Researcher: The target is a CBS domain-containing protein from Actinomycetes, with this sequence: MSAAAPTVAEVMLRRPTRHTADITVGAARAALEESPKFHLLLLVHDGVLVGTLDDGDLAAHADEASPARDLASRDGRTVGPAAPADPVRQDMRTTGIRRLAVVDEGMRLLGLLCLTASGSGFCTDDGVDEMRRARRSD

The starting nanobody, numbered sequentially along its chain, is: QVQLQESGGGLVQAGGSLRLSCAASGSHIEYYTVTWYRQAPGKQREWVATMKYGRPPEYASSVEGRFTLSRDNAKNTVYLQMNSLKPEDTAVYYCNLDIFGVNYWGQGTQVTVSS

The two are predicted to dock like this:
């Protein structure tokens, strides 16, 4: 049936962790430290992606109480749901971008596209759940 | 290792036509935003036209109706067809490819329109 190459929408994580657009620099840094697998924070207001933050963005010298959105990239780390997944995967590897917010034309957040460590595929909801269980059983 | 190469510039008489090419290697040009800019000597770089995946092309008002964007995905190339050229179109034309917020530029191609 699915002989056609999958789209971004078909391989994205559908329930990515979100943060309020009001998050402070300090809280954003803590969020990235707590979950090293994220590598990208999604700032959302009323379902609309306001910006993304990575480690590099938060390395900037800024007051911990100030709004993190002032450091965020608005459009940079996004991709549309209809794009074909494998060409996008290849370009993510080439550019060094490992996480992308999946948004529609109105910037509504639909999901998160996440490369596996090898870059040969995408993280799945089942794989993420498995890693969480493995960490707890230590 | 994403690289862009502009080509197709040259000397042409006013009223003439040229087709510029922006060929990409190391990426898939089809799925991303390609923008043409131009820069005349002593002036700031100005926006000319933009092609976004899945959207109609957009043009600066100074070129609308005269310039047309198109794409050949098999050659990983975007074209700028420039018709009814005017001396005011004289500039170095640059192609920009925006992949996930990372911007790549070519070296530019000279267009010179004589009276």
């Amino acid at each position: 049936m699915s002989a056609a190459a999958p789209t971004v929408a078909e391989v994205m994580l559908r329930r990515p962790t979100r943060h309020t657009a009001d998050i402070t620099v300090g809280a954003a840094r803590a969020a990235l430290e707590e979950s090293p697998k994220f590598h990208l924070l999604l700032l959302v207001h009323d379902g609309v992606l306001v910006g993304t933050l990575d480690d590099g963005d938060l390395a900037a010298h800024a007051d911990e109480a100030s709004p993190a959105r002032d450091l965020a990239s608005r459009d940079g780390r996004t991709v549309g749901p209809a794009a074909p997944a494998d060409p996008v995967r290849q370009d993510m590897r080439t550019t060094g971008i490992r996480r992308l917010a999946v948004v529609d034309e109105g910037m509504r957040l639909l999901g998160l596209l996440c490369l596996t460590a090898s870059g040969s595929g995408f993280c799945t909801d089942d794989g993420v759940d498995e890693m969480r269980r493995a960490r707890r059983s230590d | 290792q994403v690289q862009l190469q502009e080509s197709g510039g040259g000397l042409v008489q006013a009223g003439g036509s040229l087709r510029l090419s922006c060929a990409a290697s190391g990426s898939h040009i089809e799925y991303y935003t390609v923008t043409w800019y131009r820069q005349a000597p002593g002036k700031q770089r100005e926006w000319v036209a933009t092609m976004k995946y899945g959207r109609p092309p957009e043009y600066a008002s100074s070129v609308e109706g005269r310039f047309t964007l198109s794409r050949d995905n098999a050659k990983n190339t975007v074209y700028l067809q420039m018709n009814s050229l005017k001396p005011e179109d004289t500039a170095v034309y640059y192609c920009n490819l925006d992949i996930f917020g990372v911007n790549y530029w070519g070296q530019g191609t000279q267009v010179t329109v004589s009276s």

Modeller: Every structure and outcome here is a computational prediction, and none has been confirmed by experiment.

Researcher: In the first trial, is Y31F/R55V/I99L/G101T in the binder tolerated without loss of affinity?

Modeller: No, much of the predicted affinity is lost, and the variant has no reliable binding mode. In the starting design, CDR1's Y31 lies against target P84 and P87, CDR2's R55 forms a salt bridge with target E105, and CDR3's I99 and G101 meet target T95 and G76. Valine cannot make that salt bridge, which may contribute. The starting design remains the incumbent.

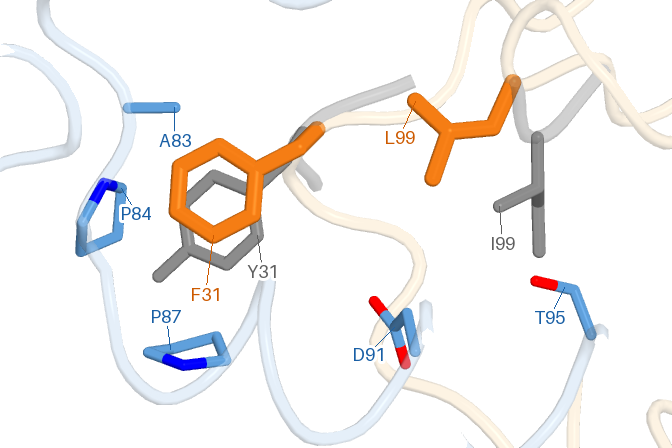
Y31F and I99L overlaid on the earlier pose near target P84, P87 and T95, with old side chains gray, new ones orange and target residues blue. These views use one predicted model apiece and draw its polar contacts as dashes; only those that persist from model to model count as bonds in the text.

Researcher: Could F100L/V102N give the binder a tighter hold?

Modeller: No, the predicted hold is far looser, with no dependable pose. Binder F100 sits in a largely hydrophobic patch that includes target V79, V88, M92, I97 and L100, while V102 only grazes target I97. Leucine may fill that patch less well than a ring.

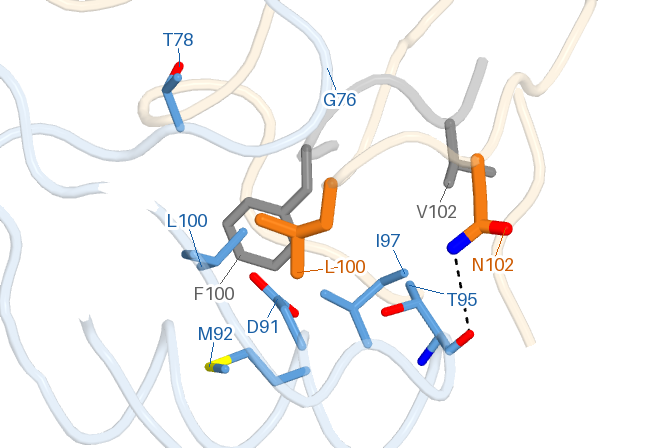
F100L and V102N near target M92, I97 and L100.

Researcher: Could Y31V/Y32W weaken the interaction?

Modeller: Unlikely; it is predicted to strengthen it, and this becomes the incumbent. Valine keeps the contacts with target P84 and P87. Tryptophan retains the hydrogen bond to helical target D91 and also reaches target V79 and V88. That extra nonpolar contact may help, though the two CDR1 substitutions cannot be separated.

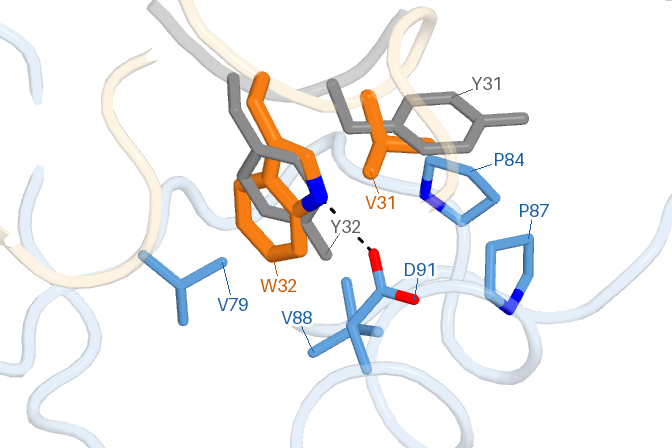
Y32W and Y31V beside target V79, P84, P87, V88 and D91.

Researcher: Could K52H/Y53G boost binding?

Modeller: No, predicted binding falls sharply, and no pose is trustworthy. In the incumbent's CDR2, Y53 covers the target loop at A82, A83 and P84, and K52 lies at the edge of target E105. Glycine removes the ring and histidine gives up most of the positive charge; either could matter.

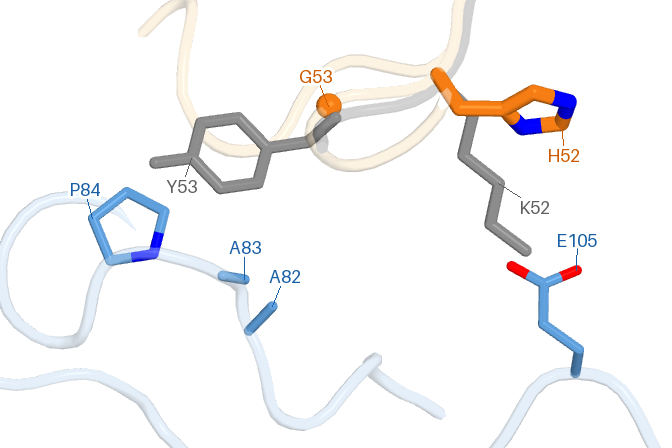
Y53G and K52H overlaid on the earlier pose near target A82, A83, P84 and E105.

Researcher: Is V31L/Y53F/F100V/G101D tolerated?

Modeller: No, predicted affinity drops. L31 adds target V88, and D101 hydrogen bonds to target S73, but F53 loses target P84. V100 keeps target I97 and L100 while losing D91, M92, T95 and the backbone hydrogen bond to R77. My inference is that valine is too short to span the patch.

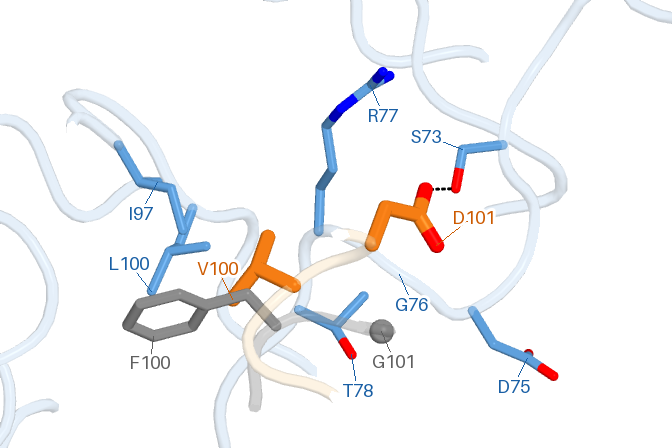
F100V and G101D near target S73, G76, R77, I97 and L100.

Researcher: Could R55N/F100Y tighten the hold?

Modeller: No, it is expected to loosen greatly, and the binder cannot be placed with confidence. Asparagine lacks the charge that paired R55 with target E105. Tyrosine keeps the ring at binder position 100, but its hydroxyl may be awkward to bury near target I97 and L100.

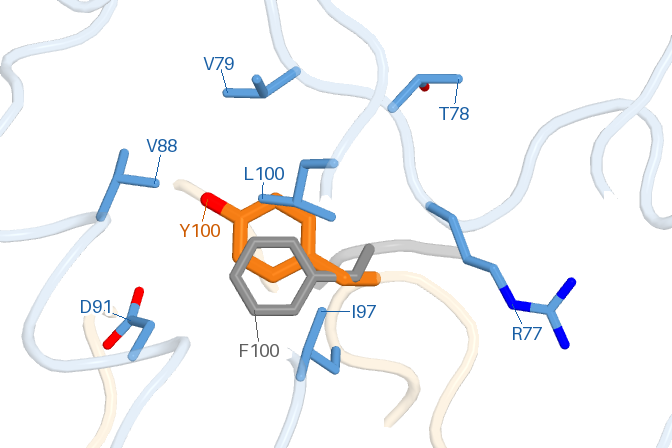
F100Y among target V79, V88, D91, I97 and L100.

Researcher: Could H28S/Y53F weaken the interaction?

Modeller: Yes, severely according to the prediction, which leaves the pose uncertain. CDR1's H28 rests against the target helix at P87, Q90 and D91, hydrogen bonding to the last two. Serine is probably too small to do all that. Y53F appeared earlier in a variant that kept a pose, so I suspect H28S more.

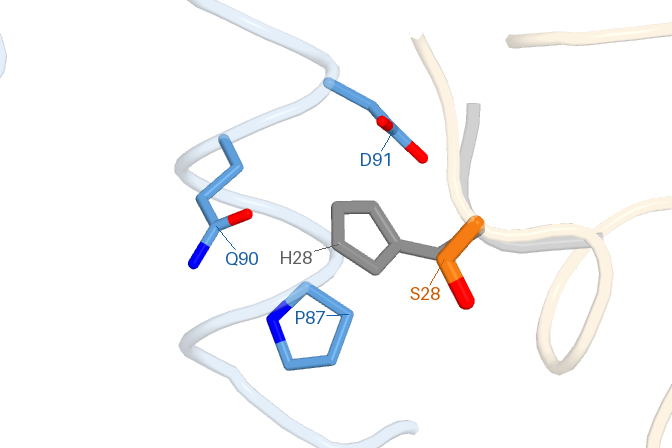
H28S beside target P87, Q90 and D91.

Researcher: Could H28I/V31Y/W32Y/R55E boost binding?

Modeller: No, it likely reduces binding a great deal. I28 loses the helix hydrogen bonds and merely brushes target P84. Y31 trades target P87 for A83, and Y32 keeps only its hydrogen bond to target D91. E55 replaces the salt bridge with a like charge near target E105. Residues 31 and 32 simply revert to the start, so the lost polar partnerships at 28 and 55 seem likelier causes.

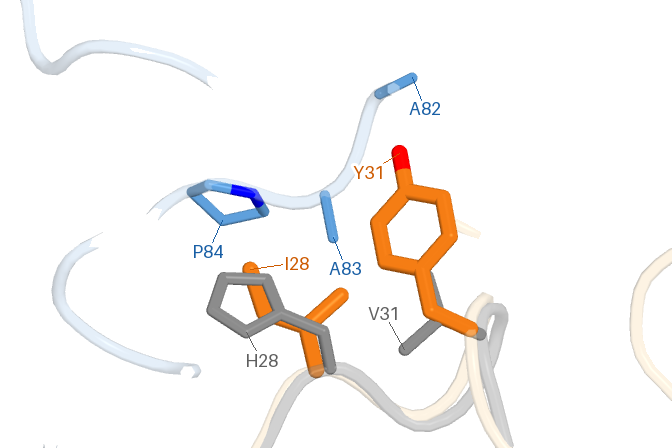
H28I and V31Y near target A82, A83 and P84, with the old binder overlaid on the new pose.

Researcher: Is S27H/K52V tolerated without loss of affinity?

Modeller: No, the computed loss is large. CDR1's S27 hardly meets the target, whereas H27 hydrogen bonds to target D91 and touches T94. V52 gives up lysine's faint contact with target E105. These contacts do not explain such a drop, although removing a positive charge near a glutamate could play a part.

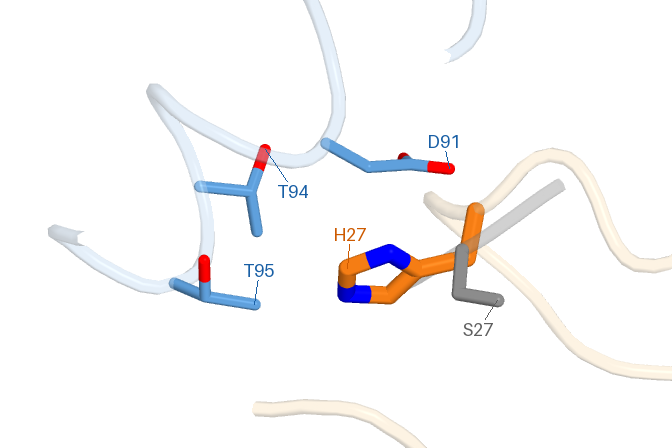
S27H beside target D91, T94 and T95.

Researcher: Could K52N/G101Q give a tighter hold?

Modeller: No, a much looser one is predicted, without a credible pose. Again the lysine near target E105 goes. Binder G101 skims the target loop at D75, G76 and R77, where a side chain might hinder close approach of the backbones.

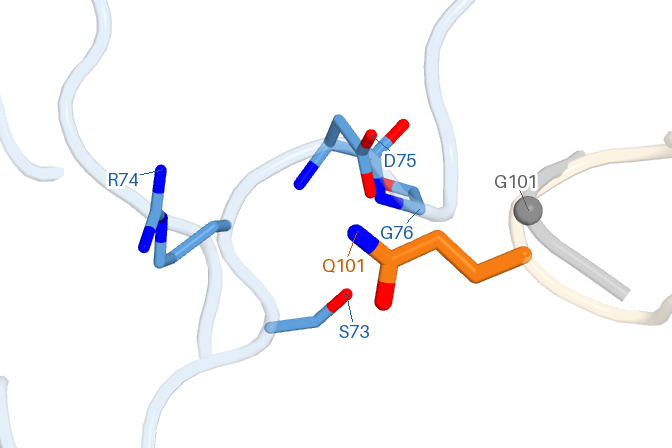
G101Q overlaid on the earlier pose near target S73, R74, D75 and G76.

Researcher: Could Y53W/R55S weaken the interaction?

Modeller: Yes, it likely weakens it greatly. W53 still covers target A82, A83 and P84, and even adds a hydrogen bond to the A82 backbone. S55, however, makes no lasting contact, so the broken salt bridge to target E105 is the more plausible cause.

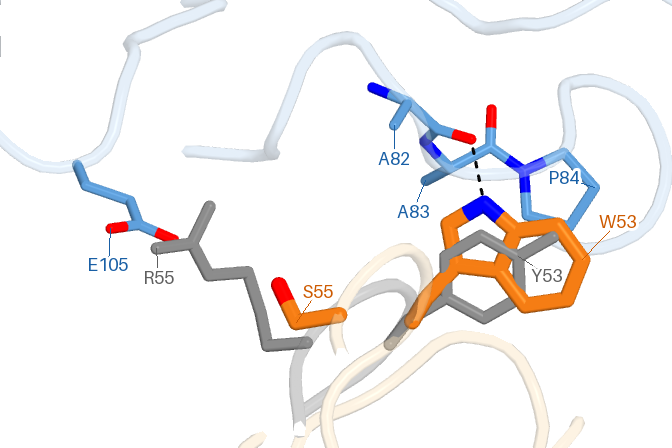
Y53W and R55S near target A82, A83, P84 and E105.

Researcher: Could V31A/W32Y/I99L/V102L boost binding?

Modeller: Yes, the predicted gain is large, making this the incumbent. CDR1's footprint shrinks: A31 keeps target P84 but drops P87, and Y32 drops target V79 while keeping V88 and the D91 hydrogen bond. In CDR3, where residues 99 and 102 had no consistent contact, L99 now grazes target D91 and T95, and L102 lies against target D75 and G76. Binder F100 also gains a backbone hydrogen bond with target T78. Smaller CDR1 side chains may let CDR3 settle closer, but no single substitution can take the credit.

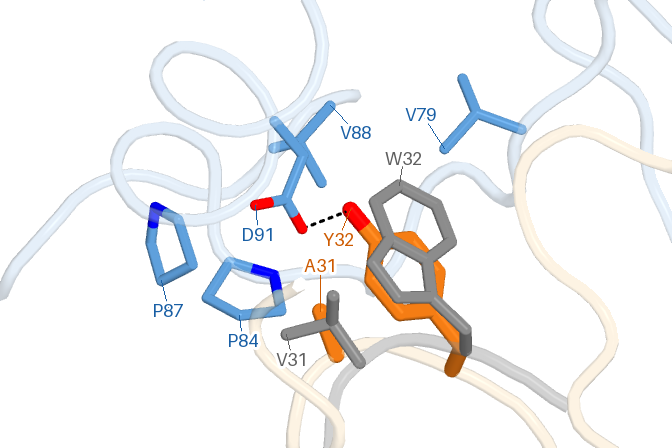
W32Y and V31A beside target V79, P84, P87, V88 and D91.

Researcher: Is H28T/A31Y/Y53F/G101L tolerated?

Modeller: No, predicted affinity falls steeply and no convincing pose emerges. The substitutions remove the histidine that bonds to target Q90 and D91, restore bulk beside target P84 and strip the hydroxyl from binder Y53. Leucine may also disturb the backbone hydrogen bond that binder G101 now makes with target G76.

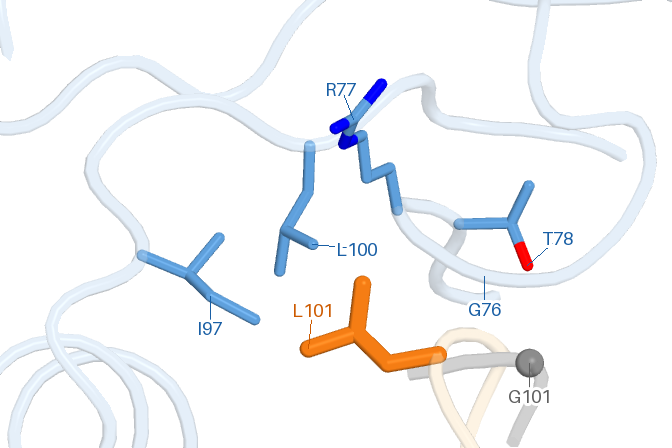
G101L overlaid on the earlier pose near target G76, R77 and T78.

Researcher: Could S27K/G101H tighten the hold?

Modeller: No, the modelled hold is looser. K27 reaches target D91 and hydrogen bonds to T94, H101 touches target R74, D75, T78 and M107, and binder F100 picks up target V79. Yet the backbone hydrogen bond from residue 101 to target G76 disappears. That close backbone pairing may be worth more than the added side-chain contacts.

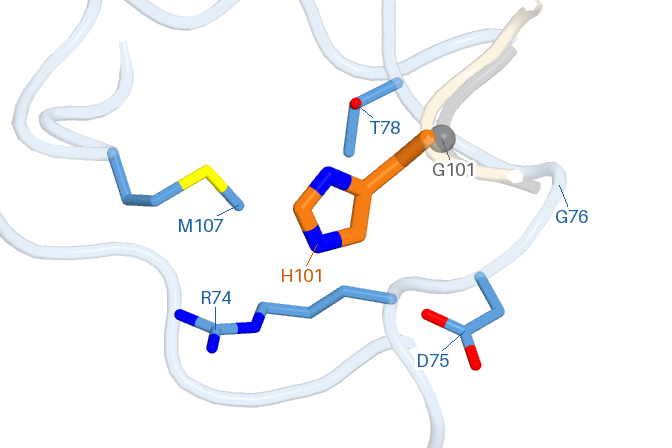
G101H among target R74, D75, G76, T78 and M107.

Researcher: Could T33P/L102F weaken the interaction?

Modeller: Unlikely; it should strengthen it in the model, and this is the new incumbent. F102 shifts from leucine's contacts with target D75 and G76 to G76 and R77, where a flat ring may suit the exposed loop. CDR1's residue 33 makes no stable contact before or after, so any effect of proline is probably indirect, perhaps through loop stiffness.

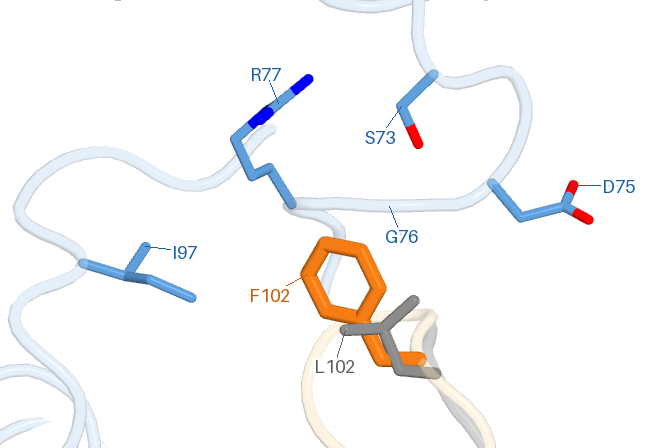
L102F near target D75, G76 and R77.

Researcher: Could G26M/F102Y boost binding?

Modeller: No, predicted binding declines. In CDR1, M26 only skirts target D91 and T94, as glycine did. Y102 keeps target G76 but loses R77. The hydroxyl may displace the ring, or CDR1 may miss glycine's flexibility.

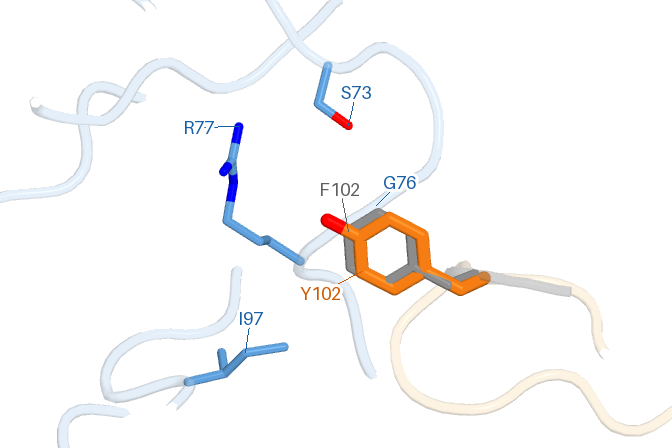
F102Y near target S73, G76 and R77.

Researcher: Is Y32F/L99Y tolerated without loss of affinity?

Modeller: No, some predicted affinity is lost. F32 keeps target V88 but has no hydroxyl to bond with target D91. Y99 makes its own hydrogen bond to D91 and touches target T95, while binder G101 regains its backbone bond to target G76 and binder F100 loses target V88. Reaching D91 from CDR3 apparently does not make up for the losses.

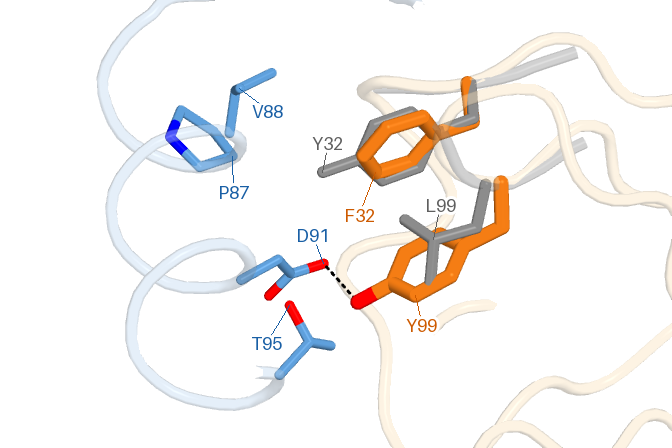
Y32F and L99Y near target P87, V88, D91 and T95.

Researcher: Which design is best overall?

Modeller: The incumbent from the T33P/L102F trial, which differs from the start by Y31A/T33P/I99L/V102F. It is predicted to bind far better than the starting design, with a confidently modelled interface. Its sequence is: QVQLQESGGGLVQAGGSLRLSCAASGSHIEAYPVTWYRQAPGKQREWVATMKYGRPPEYASSVEGRFTLSRDNAKNTVYLQMNSLKPEDTAVYYCNLDLFGFNYWGQGTQVTVSS

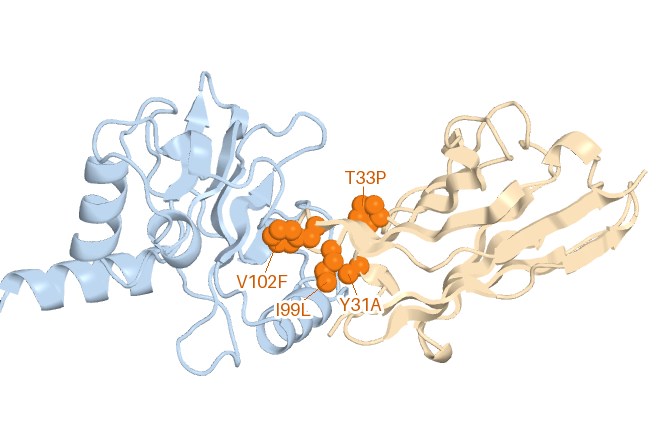
The final complex, with the target pale blue, the binder pale orange and side chains that differ from the start as orange spheres.

Researcher: What does this target want from a binder?

Modeller: The predictions favor phenylalanine at binder position 100, set against target V88, D91, M92 and L100, with its backbone bonded to target R77 and T78. Beside it they favor glycine at 101 and a hydrophobic residue at 102, with phenylalanine in the best design.

The target helix calls for hydrogen-bonding rings: binder H28 for Q90 and D91, and a donor at 32, preferably tyrosine alongside a small residue at 31. In CDR2, the aromatic Y53 covers target A83 and P84, while the positive K52 and R55 both form salt bridges with target E105 in the final design.

The predictions argue against removing those charges, replacing H28 or F100, or adding a side chain at 101. Every such variant fares worse, although each carries other substitutions too, so these preferences remain inferences. Extra contacts, such as those from position 27, do not guarantee better predicted binding.